Researcher: The target is a ferritin-like diiron domain-containing protein from unclassified Elusimicrobiota: MDKMLELLIQAFNMEYEDIFYYLREASFYKTKIKGAEKIVSTFEEFGRMELRHADILAMKIIALGGKAKLTYKPIESIPNMKDVLKKHIESESKMYRIYAELIEICTDRDFKLVLKGIREDEKDHLEKVTYLYKRTKFR

The starting nanobody, numbered sequentially rather than by an antibody scheme, is: QVQLVESGGGLVQPGGRLRLSCAASGFTSSIIVMQWYRQSPGTERELVAAIFILAGITDYGDSVKGRFTISRDNAKTTVYLEMNSLKPEDTATYYCSADTRYSDYWGRGTQVTVSS

This is the structural model for those sequences.
């Protein structure tokens, strides 16, 4: 399998998985935790952005003759916000690395710019999730 | 057994430099982020620097940005803090931290004292 296509499919699966995590977590916090409006709105925006990223990746995968195949993984129940934030730090870090590699090997100049934009979005997500996590680390 | 061992602390004059090391061993889970925190008596612990292991991205506290550099030795899971242009305000106990998906780990700390 072409390396570019392999990484695109991997990124697509990670983006898709995070859509469900962020939106489910936002819904839970909205109903169960008072004063959580900022984290709820942040997670809702992240879920919407991950959907836009997944769409961009799917279109490119198809254009390269691949299949935008999802590999099902059971969605894990994460009982506390600190561990949820650690999960997202891990996933956002992995996605950032994958986009960095995609950018390095991409020969399509216009798509490389798209990838750079997505990587900046992932960097922003990582920074915001890390800010939230640091506020919980000593509790 | 998980261990984080800090070294490299000491007494240094203002404007001087130090290099702190944190050696991680015994981890069975992947480390997500390694960090340096510091604390002076009567204050809360403050983030100094972080390195996100998978992404390779670094982050710094505002008070040290431009003066301190965090880095990692990929071969040994050792993290470094290069401390330049040290000020009396940097005097603190410096703690290494490593976070996995499941647990947070802390070293015992190493003292840095910046004084004439």
């Amino acid at each position: 399998m072409d390396k570019m296509l392999e990484l695109l499919i991997q990124a697509f699966n990670m983006e898709y998985e995070d859509i469900f995590y962020y939106l489910r977590e936002a819904s839970f916090y909205k109903t169960k935790i008072k004063g959580a409006e900022k984290i709820v709105s942040t997670f809702e925006e992240f879920g919407r952005m991950e959907l836009r990223h997944a769409d961009i990746l799917a279109m490119k995968i198809i254009a390269l003759g691949g299949k935008a195949k999802l590999t099902y993984k059971p969605i894990e129940s994460i009982p506390n916000m600190k561990d949820v934030l650690k999960k997202h730090i891990e996933s956002e870090s992995k996605m950032y690395r994958i986009y960095a590699e995609l950018i390095e090997i991409c020969t399509d100049r216009d798509f490389k710019l798209v990838l750079k934009g997505i990587r900046e979005d992932e960097k922003d997500h990582l920074e915001k999730v890390t800010y939230l996590y640091k506020r919980t680390k000593f509790r | 057994q998980v261990q984080l061992v800090e070294s490299g602390g000491g007494l240094v004059q203002p404007g001087g430099r130090l290099r702190l090391s944190c050696a991680a061993s015994g981890f069975t889970s992947s480390i997500i982020v390694m960090q340096w925190y510091r604390q002076s008596p009567g204050t809360e612990r403050e983030l100094v620097a972080a390195i996100f292991i998978l992404a390779g991205i670094t982050d710094y506290g505002d008070s040290v940005k431009g003066r301190f550099t965090i880095s990692r030795d990929n071969a040994k899971t050792t993290v470094y803090l290069e401390m330049n242009s040290l000020k009396p305000e940097d005097t603190a106990t410096y703690y290494c931290s490593a976070d996995t998906r499941y647990s947070d780990y802390w070293g015992r700390g190493t003292q840095v004292t910046v004084s004439s």

Modeller: All structures and binding effects here come from computation, not measurement.

Researcher: Explain briefly how V33->M, in the binder's CDR1, changes binding.

Modeller: It boosts predicted binding. The starting nanobody has no reliable placement, whereas this candidate settles with M33 against target Y133. Methionine's longer, flexible side chain may reach a surface that valine cannot. This becomes the parent sequence, the running best on which swaps are made.

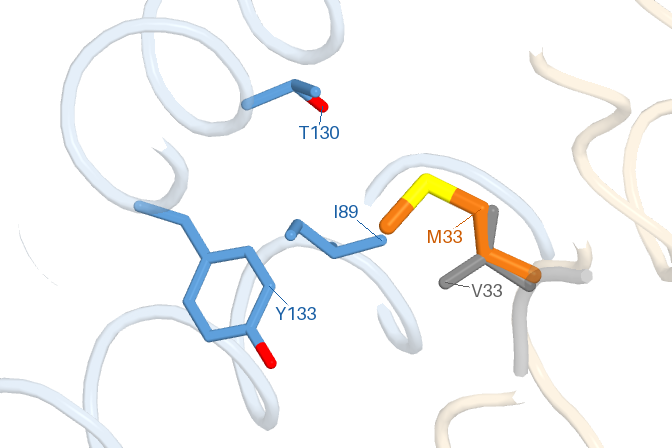
V33->M, with the old side chain gray, the new one orange, and target I89, T130 and Y133 blue. Each close-up shows one of several predicted models, with close polar atoms joined by dashes; some don't hold up in repeat predictions, and the text doesn't count them.

Researcher: What happens when the binder carries D99->S in CDR3?

Modeller: Predicted binding deteriorates sharply. D99 rests against target Y133, hydrogen-bonds to it and forms a salt bridge with target K137. With serine, no dependable pose emerges, plausibly because a short, neutral side chain cannot replace that charge pair. D99 stays.

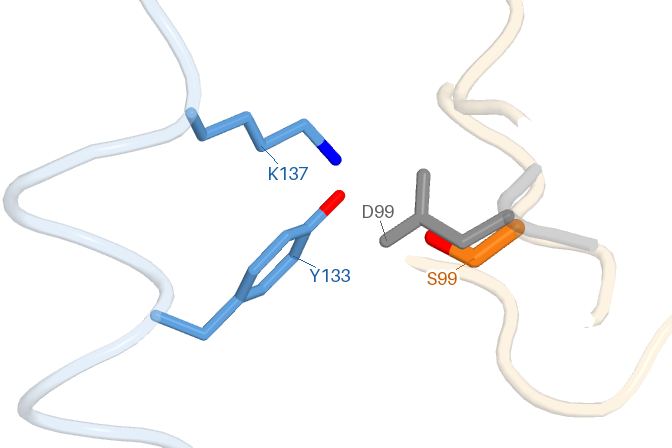
D99->S overlaid on the earlier pose, with target Y133 and K137.

Researcher: Do F52->Y and L54->F in CDR2, plus Y102->H in CDR3, make it bind better?

Modeller: Yes, modelled binding goes up. Y52 keeps phenylalanine's packing against target I89, L126 and T130 and adds a hydrogen bond to T130. F54 covers target S93 and K94, as leucine does, and also reaches E90. Binder position 102 remains peripheral, brushing target K86 and now D83, while binder R101 gains packing against target E90. This candidate cannot separate the swaps' contributions, and all three carry forward.

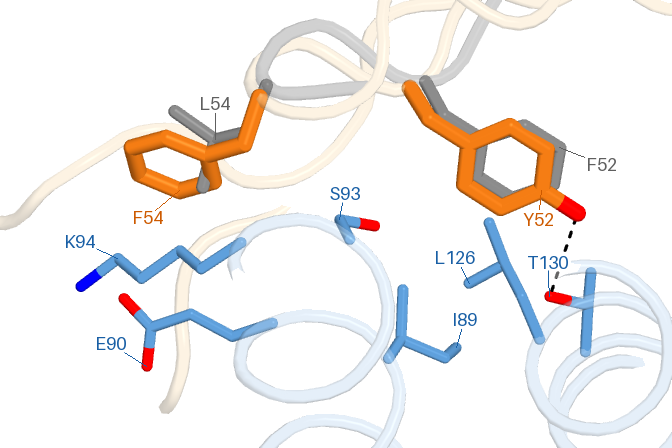
F52->Y and L54->F, with target I89, E90, S93, K94, L126 and T130.

Researcher: Imagine the parent sequence with only I57->R, in CDR2. How would its affinity compare?

Modeller: Much lower, by prediction. I57 lies against target Y96 and K123, and the arginine candidate has no convincing placement. A positive charge beside that lysine may be unwelcome, as may the extra length. I57 stays.

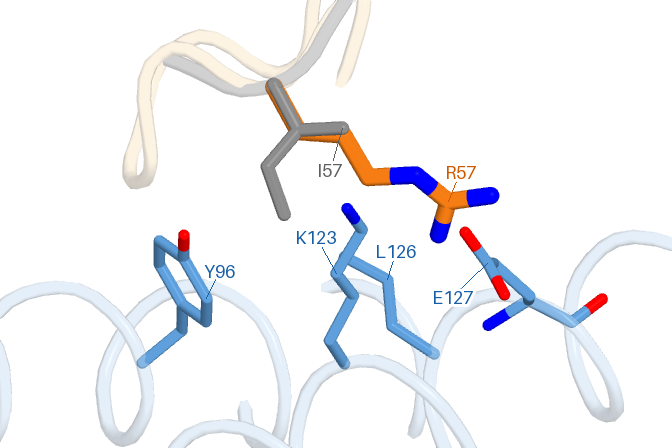
I57->R overlaid on the earlier pose, with target Y96, K123, L126 and E127.

Researcher: How do S30->G in CDR1, Y52->A in CDR2 and D99->N in CDR3 together change binding?

Modeller: They severely erode computed binding, leaving the pose uncertain. Binder S30 has no steady contact to lose, but alanine removes the ring and hydroxyl facing target I89, L126 and T130, and asparagine removes the charge paired with target K137. Either loss could matter, though neither is isolated here. None is kept.

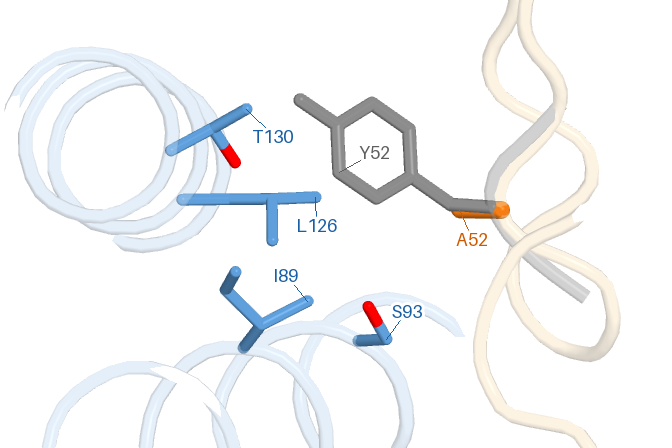
Y52->A overlaid on the earlier pose, with target I89, S93, L126 and T130.

Researcher: What happens with I32->L in CDR1, F54->S in CDR2 and D104->Q in CDR3?

Modeller: Binding is expected to deteriorate. L32 keeps target K86 and E90 but loses I89. S54 gives up target E90, S93 and K94 and only grazes R97. Q104 merely brushes target K86, whereas aspartate forms salt bridges with K82 and K86 and a hydrogen bond to Y133.

Elsewhere, binder D99 switches its salt bridge from target K137 to K86, and binder S103 gains a backbone hydrogen bond to that lysine. Binder Y37 and R101 lose packing against target F138 and E90, respectively. No single swap can be blamed, and the parent sequence stands.

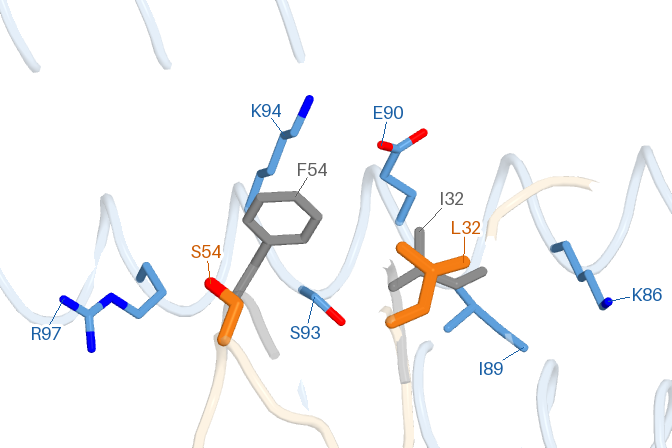
F54->S and I32->L, with target K86, I89, E90, S93, K94 and R97.

Researcher: Quick question: does R101->T in CDR3 improve binding?

Modeller: No, it is predicted to bind worse. R101 forms salt bridges with target E76 and E90 and lies along K87 and E90. Threonine retains only the E90 packing, suggesting that arginine's reach and charge suit this acidic patch. R101 stays.

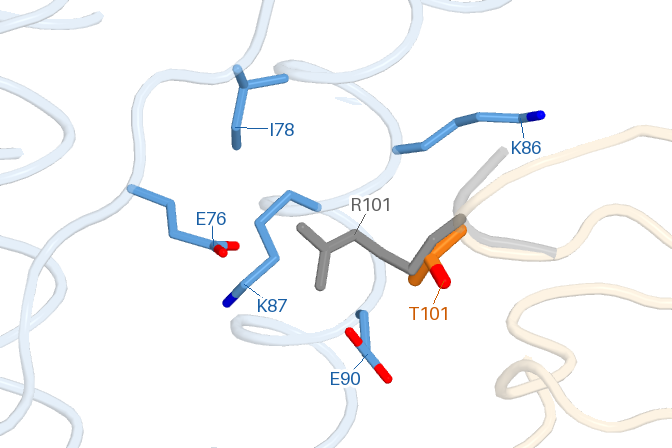
R101->T, with target E76, K87 and E90.

Researcher: Suppose the only difference is I57->F in CDR2. How does affinity compare?

Modeller: Predicted affinity is far lower. F57 keeps target Y96 and K123 and adds L126, and binder S103 gains a backbone hydrogen bond to target K86, but binder A55 loses its contact with target Y96. The ring may displace the neighbouring loop, although the contacts do not explain so large a drop. I57 is retained.

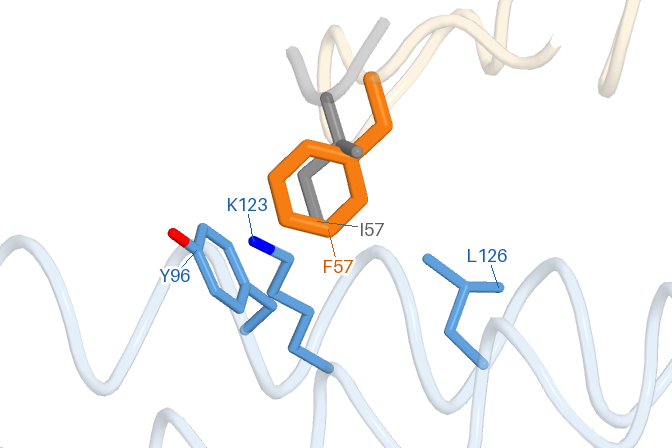
I57->F, with target Y96, K123 and L126.

Researcher: How does D104->E in CDR3 change binding?

Modeller: It greatly erodes modelled binding. Aspartate engages target K82, K86 and Y133, while glutamate yields no trustworthy pose despite having the same charge. One extra methylene may put the carboxylate out of register with those partners. D104 stays.

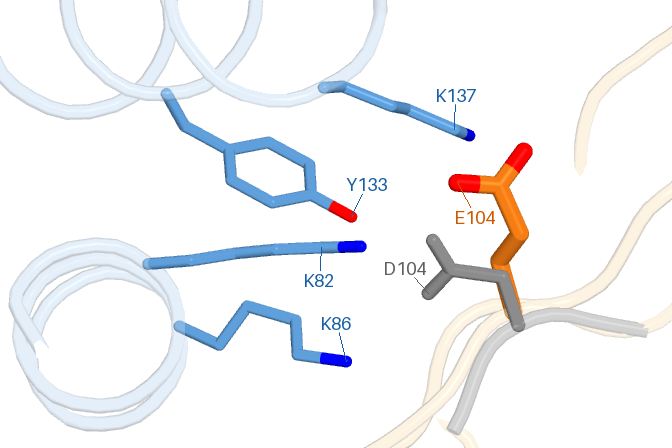
D104->E overlaid on the earlier pose, with target K82, K86, Y133 and K137.

Researcher: What happens when the binder carries D104->F instead?

Modeller: Computed binding deteriorates steeply, again without a settled placement. Phenylalanine can supply neither the salt bridges to target K82 and K86 nor the hydrogen bond to Y133. Together with glutamate, it suggests that both charge and size matter here. The parent sequence is unchanged.

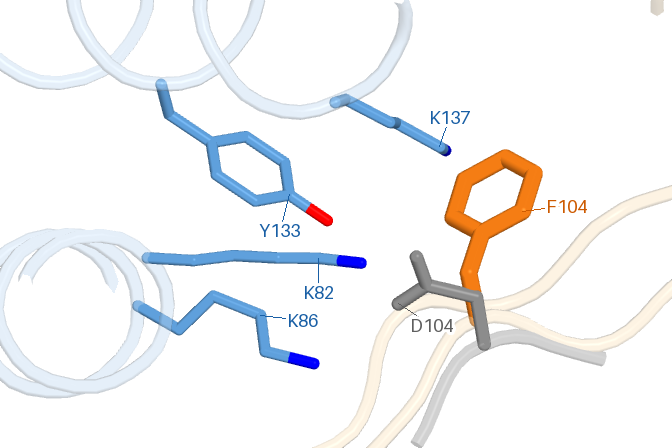
D104->F overlaid on the earlier pose, with target K82, K86, Y133 and K137.

Researcher: Does S103->A in CDR3 make it bind better?

Modeller: No, predicted binding stays about the same. Either residue only skims target K86, so the serine hydroxyl seems to contribute little. The parent sequence keeps S103.

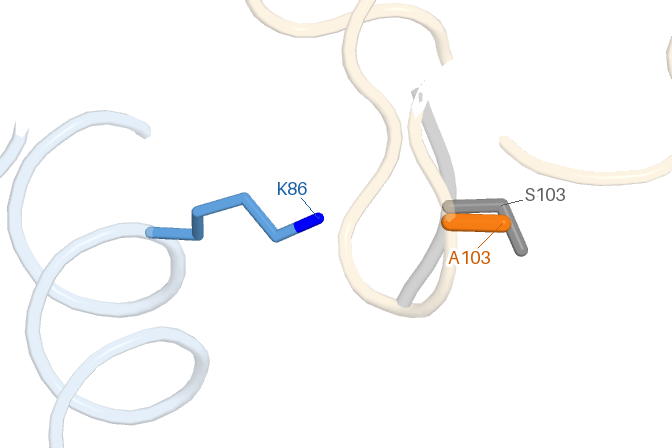
S103->A, with target K86.

Researcher: Picture a candidate differing only by Y52->F in CDR2. How would its affinity compare?

Modeller: Its expected affinity is lower. The ring still sits against target I89, L126 and T130, but the hydrogen bond to T130 disappears. This reversal isolates tyrosine's hydroxyl and suggests that the bond is useful. Y52 stays.

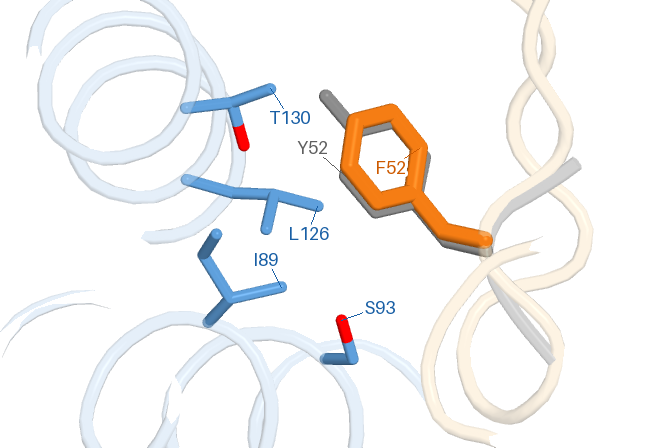
Y52->F, with target I89, S93, L126 and T130.

Researcher: Explain how T100->A in CDR3 changes binding.

Modeller: It boosts computed binding. Both residues hydrogen-bond to target K86 through the backbone, which needs no threonine side chain. Meanwhile, binder S30 gains a hydrogen bond to target E90. The smaller residue may let the loops settle differently, since its own contacts do not explain the gain. A100 joins the parent sequence.

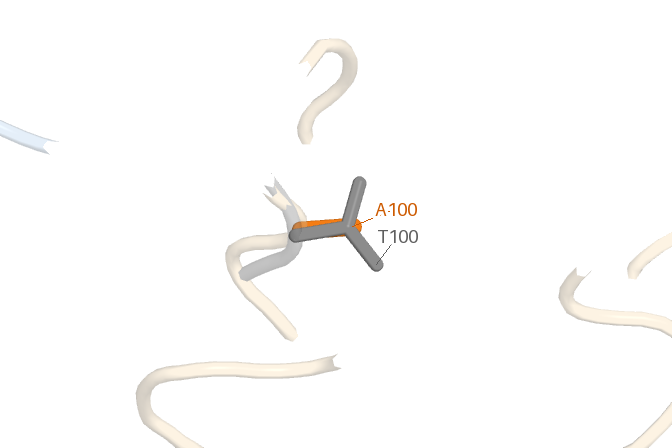
T100->A, with no target residue near enough to draw.

Researcher: What happens when this parent sequence carries D99->S in CDR3?

Modeller: Predicted binding deteriorates sharply. Serine preserves the hydrogen bond to target Y133 but loses the packing there and the salt bridge to K137. Binder S30 loses its hydrogen bond to target E90, and binder R101 its packing there. Binder framework residues Y37, R45 and L47 pick up target K137, F138 and K134, respectively, which apparently cannot compensate. D99 is retained.

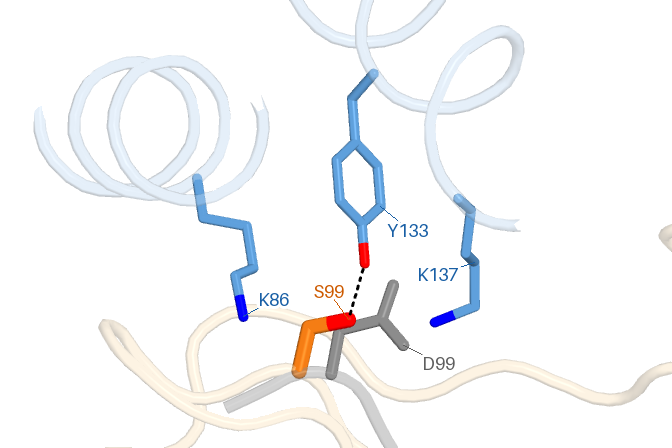
D99->S, with target K86, Y133 and K137.

Researcher: With binder A100 in place, does Y52->F in CDR2 improve binding?

Modeller: No, it is predicted to bind far worse. Tyrosine sits against target I89, L126 and T130, hydrogen-bonding to the last, while the phenylalanine candidate cannot be placed reliably. The hydroxyl again appears important, though the contacts leave the larger penalty unexplained. Y52 remains.

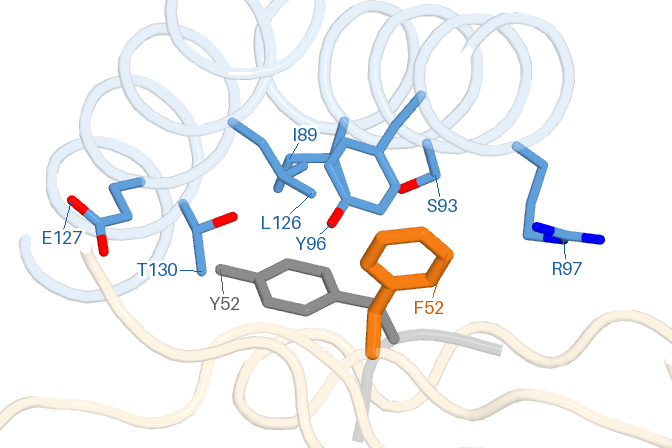
Y52->F, with target residues including I89, L126 and T130.

Researcher: Imagine only F54->I, in CDR2. How would affinity compare?

Modeller: Modelled affinity is roughly unchanged. Isoleucine loses target E90 but still covers S93 and K94, so a sizeable nonpolar side chain seems sufficient without an aromatic ring. The parent sequence keeps F54.

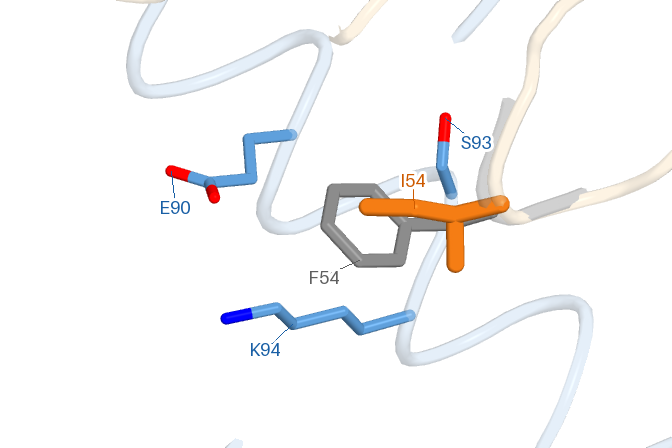
F54->I, with target E90, S93 and K94.

Researcher: How do A55->G and I57->N in CDR2, with R101->G in CDR3, change binding?

Modeller: They heavily erode predicted binding, and no clear pose remains. In the parent sequence, A55 meets target S93 and Y96, I57 meets target Y96 and K123, and R101 pairs with target E76 and E90. The swaps strip away nonpolar surface and charge, and the glycines may loosen the loops, but their separate effects are unknown. None carries forward.

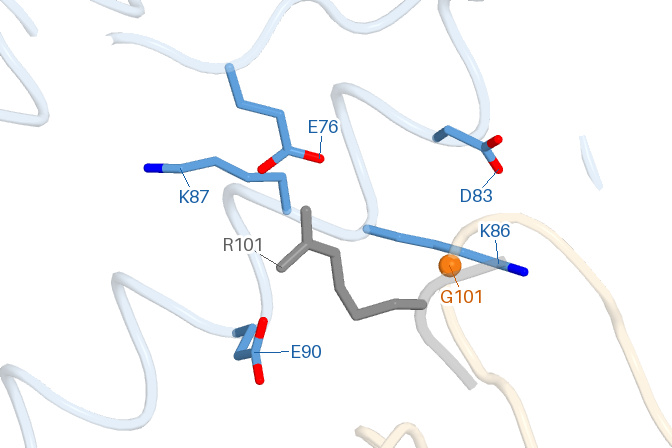
R101->G overlaid on the earlier pose, with target E76, K87 and E90.

Researcher: What happens when the binder carries H102->R in CDR3?

Modeller: Binding is expected to deteriorate. Histidine lightly brushes target E76, D83 and K86, whereas arginine forms a salt bridge with E76. That looks favorable in isolation, so the contacts do not account for the decline. H102 stays.

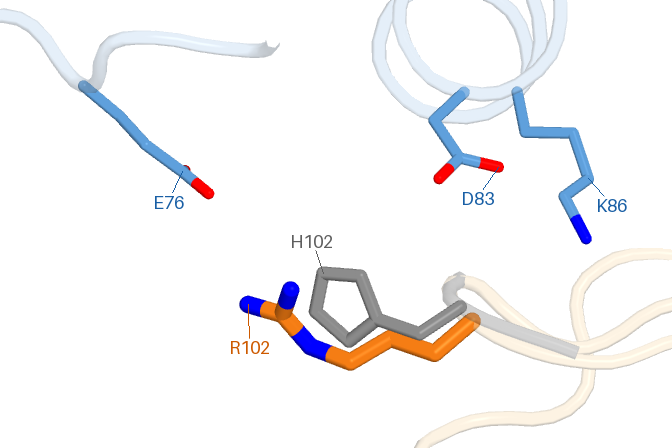
H102->R, with target E76, D83 and K86.

Researcher: Which candidate is best overall?

Modeller: The one combining V33->M, F52->Y, L54->F, T100->A and Y102->H: QVQLVESGGGLVQPGGRLRLSCAASGFTSSIIMMQWYRQSPGTERELVAAIYIFAGITDYGDSVKGRFTISRDNAKTTVYLEMNSLKPEDTATYYCSADARHSDYWGRGTQVTVSS

It is predicted to bind far better than the starting nanobody, with moderate confidence in its interface.

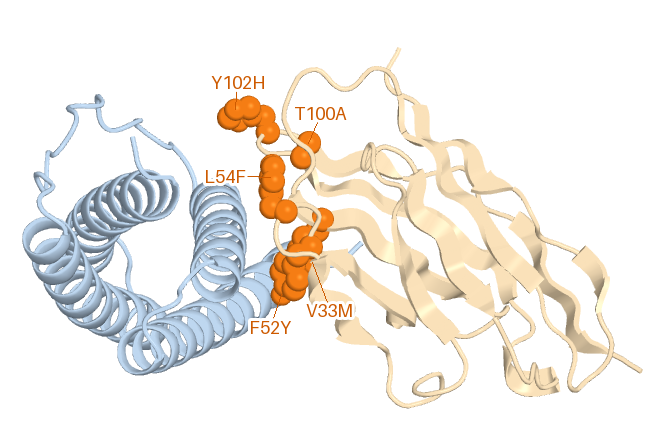
The whole final complex, with the target pale blue, the binder pale orange and side chains that differ from the start as orange spheres.

Researcher: What does this target want from a binder?

Modeller: The predictions favor closely fitted packing against its helices, supported by well-placed charges. In CDR3, they favor aspartate at 99 for target Y133 and K137, aspartate at 104 for target K82, K86 and Y133, and arginine at 101 for target E76 and E90. Alanine suits binder position 100, whose backbone holds target K86.

In CDR2, they favor tyrosine at 52, with its ring against target I89 and L126 and its hydroxyl bonded to T130. Binder position 54 accepts phenylalanine or isoleucine over target S93 and K94, while binder A55 and I57 fit against target Y96. In CDR1, methionine is preferred to valine at 33, ending up against target I89 and T130, with binder I32 alongside on target K86, I89 and E90.

The predictions argue against neutralizing those CDR3 charges, lengthening binder D104, removing the hydroxyl of binder Y52, or putting arginine or phenylalanine at binder position 57. An added contact, even a salt bridge, does not by itself mean better predicted binding.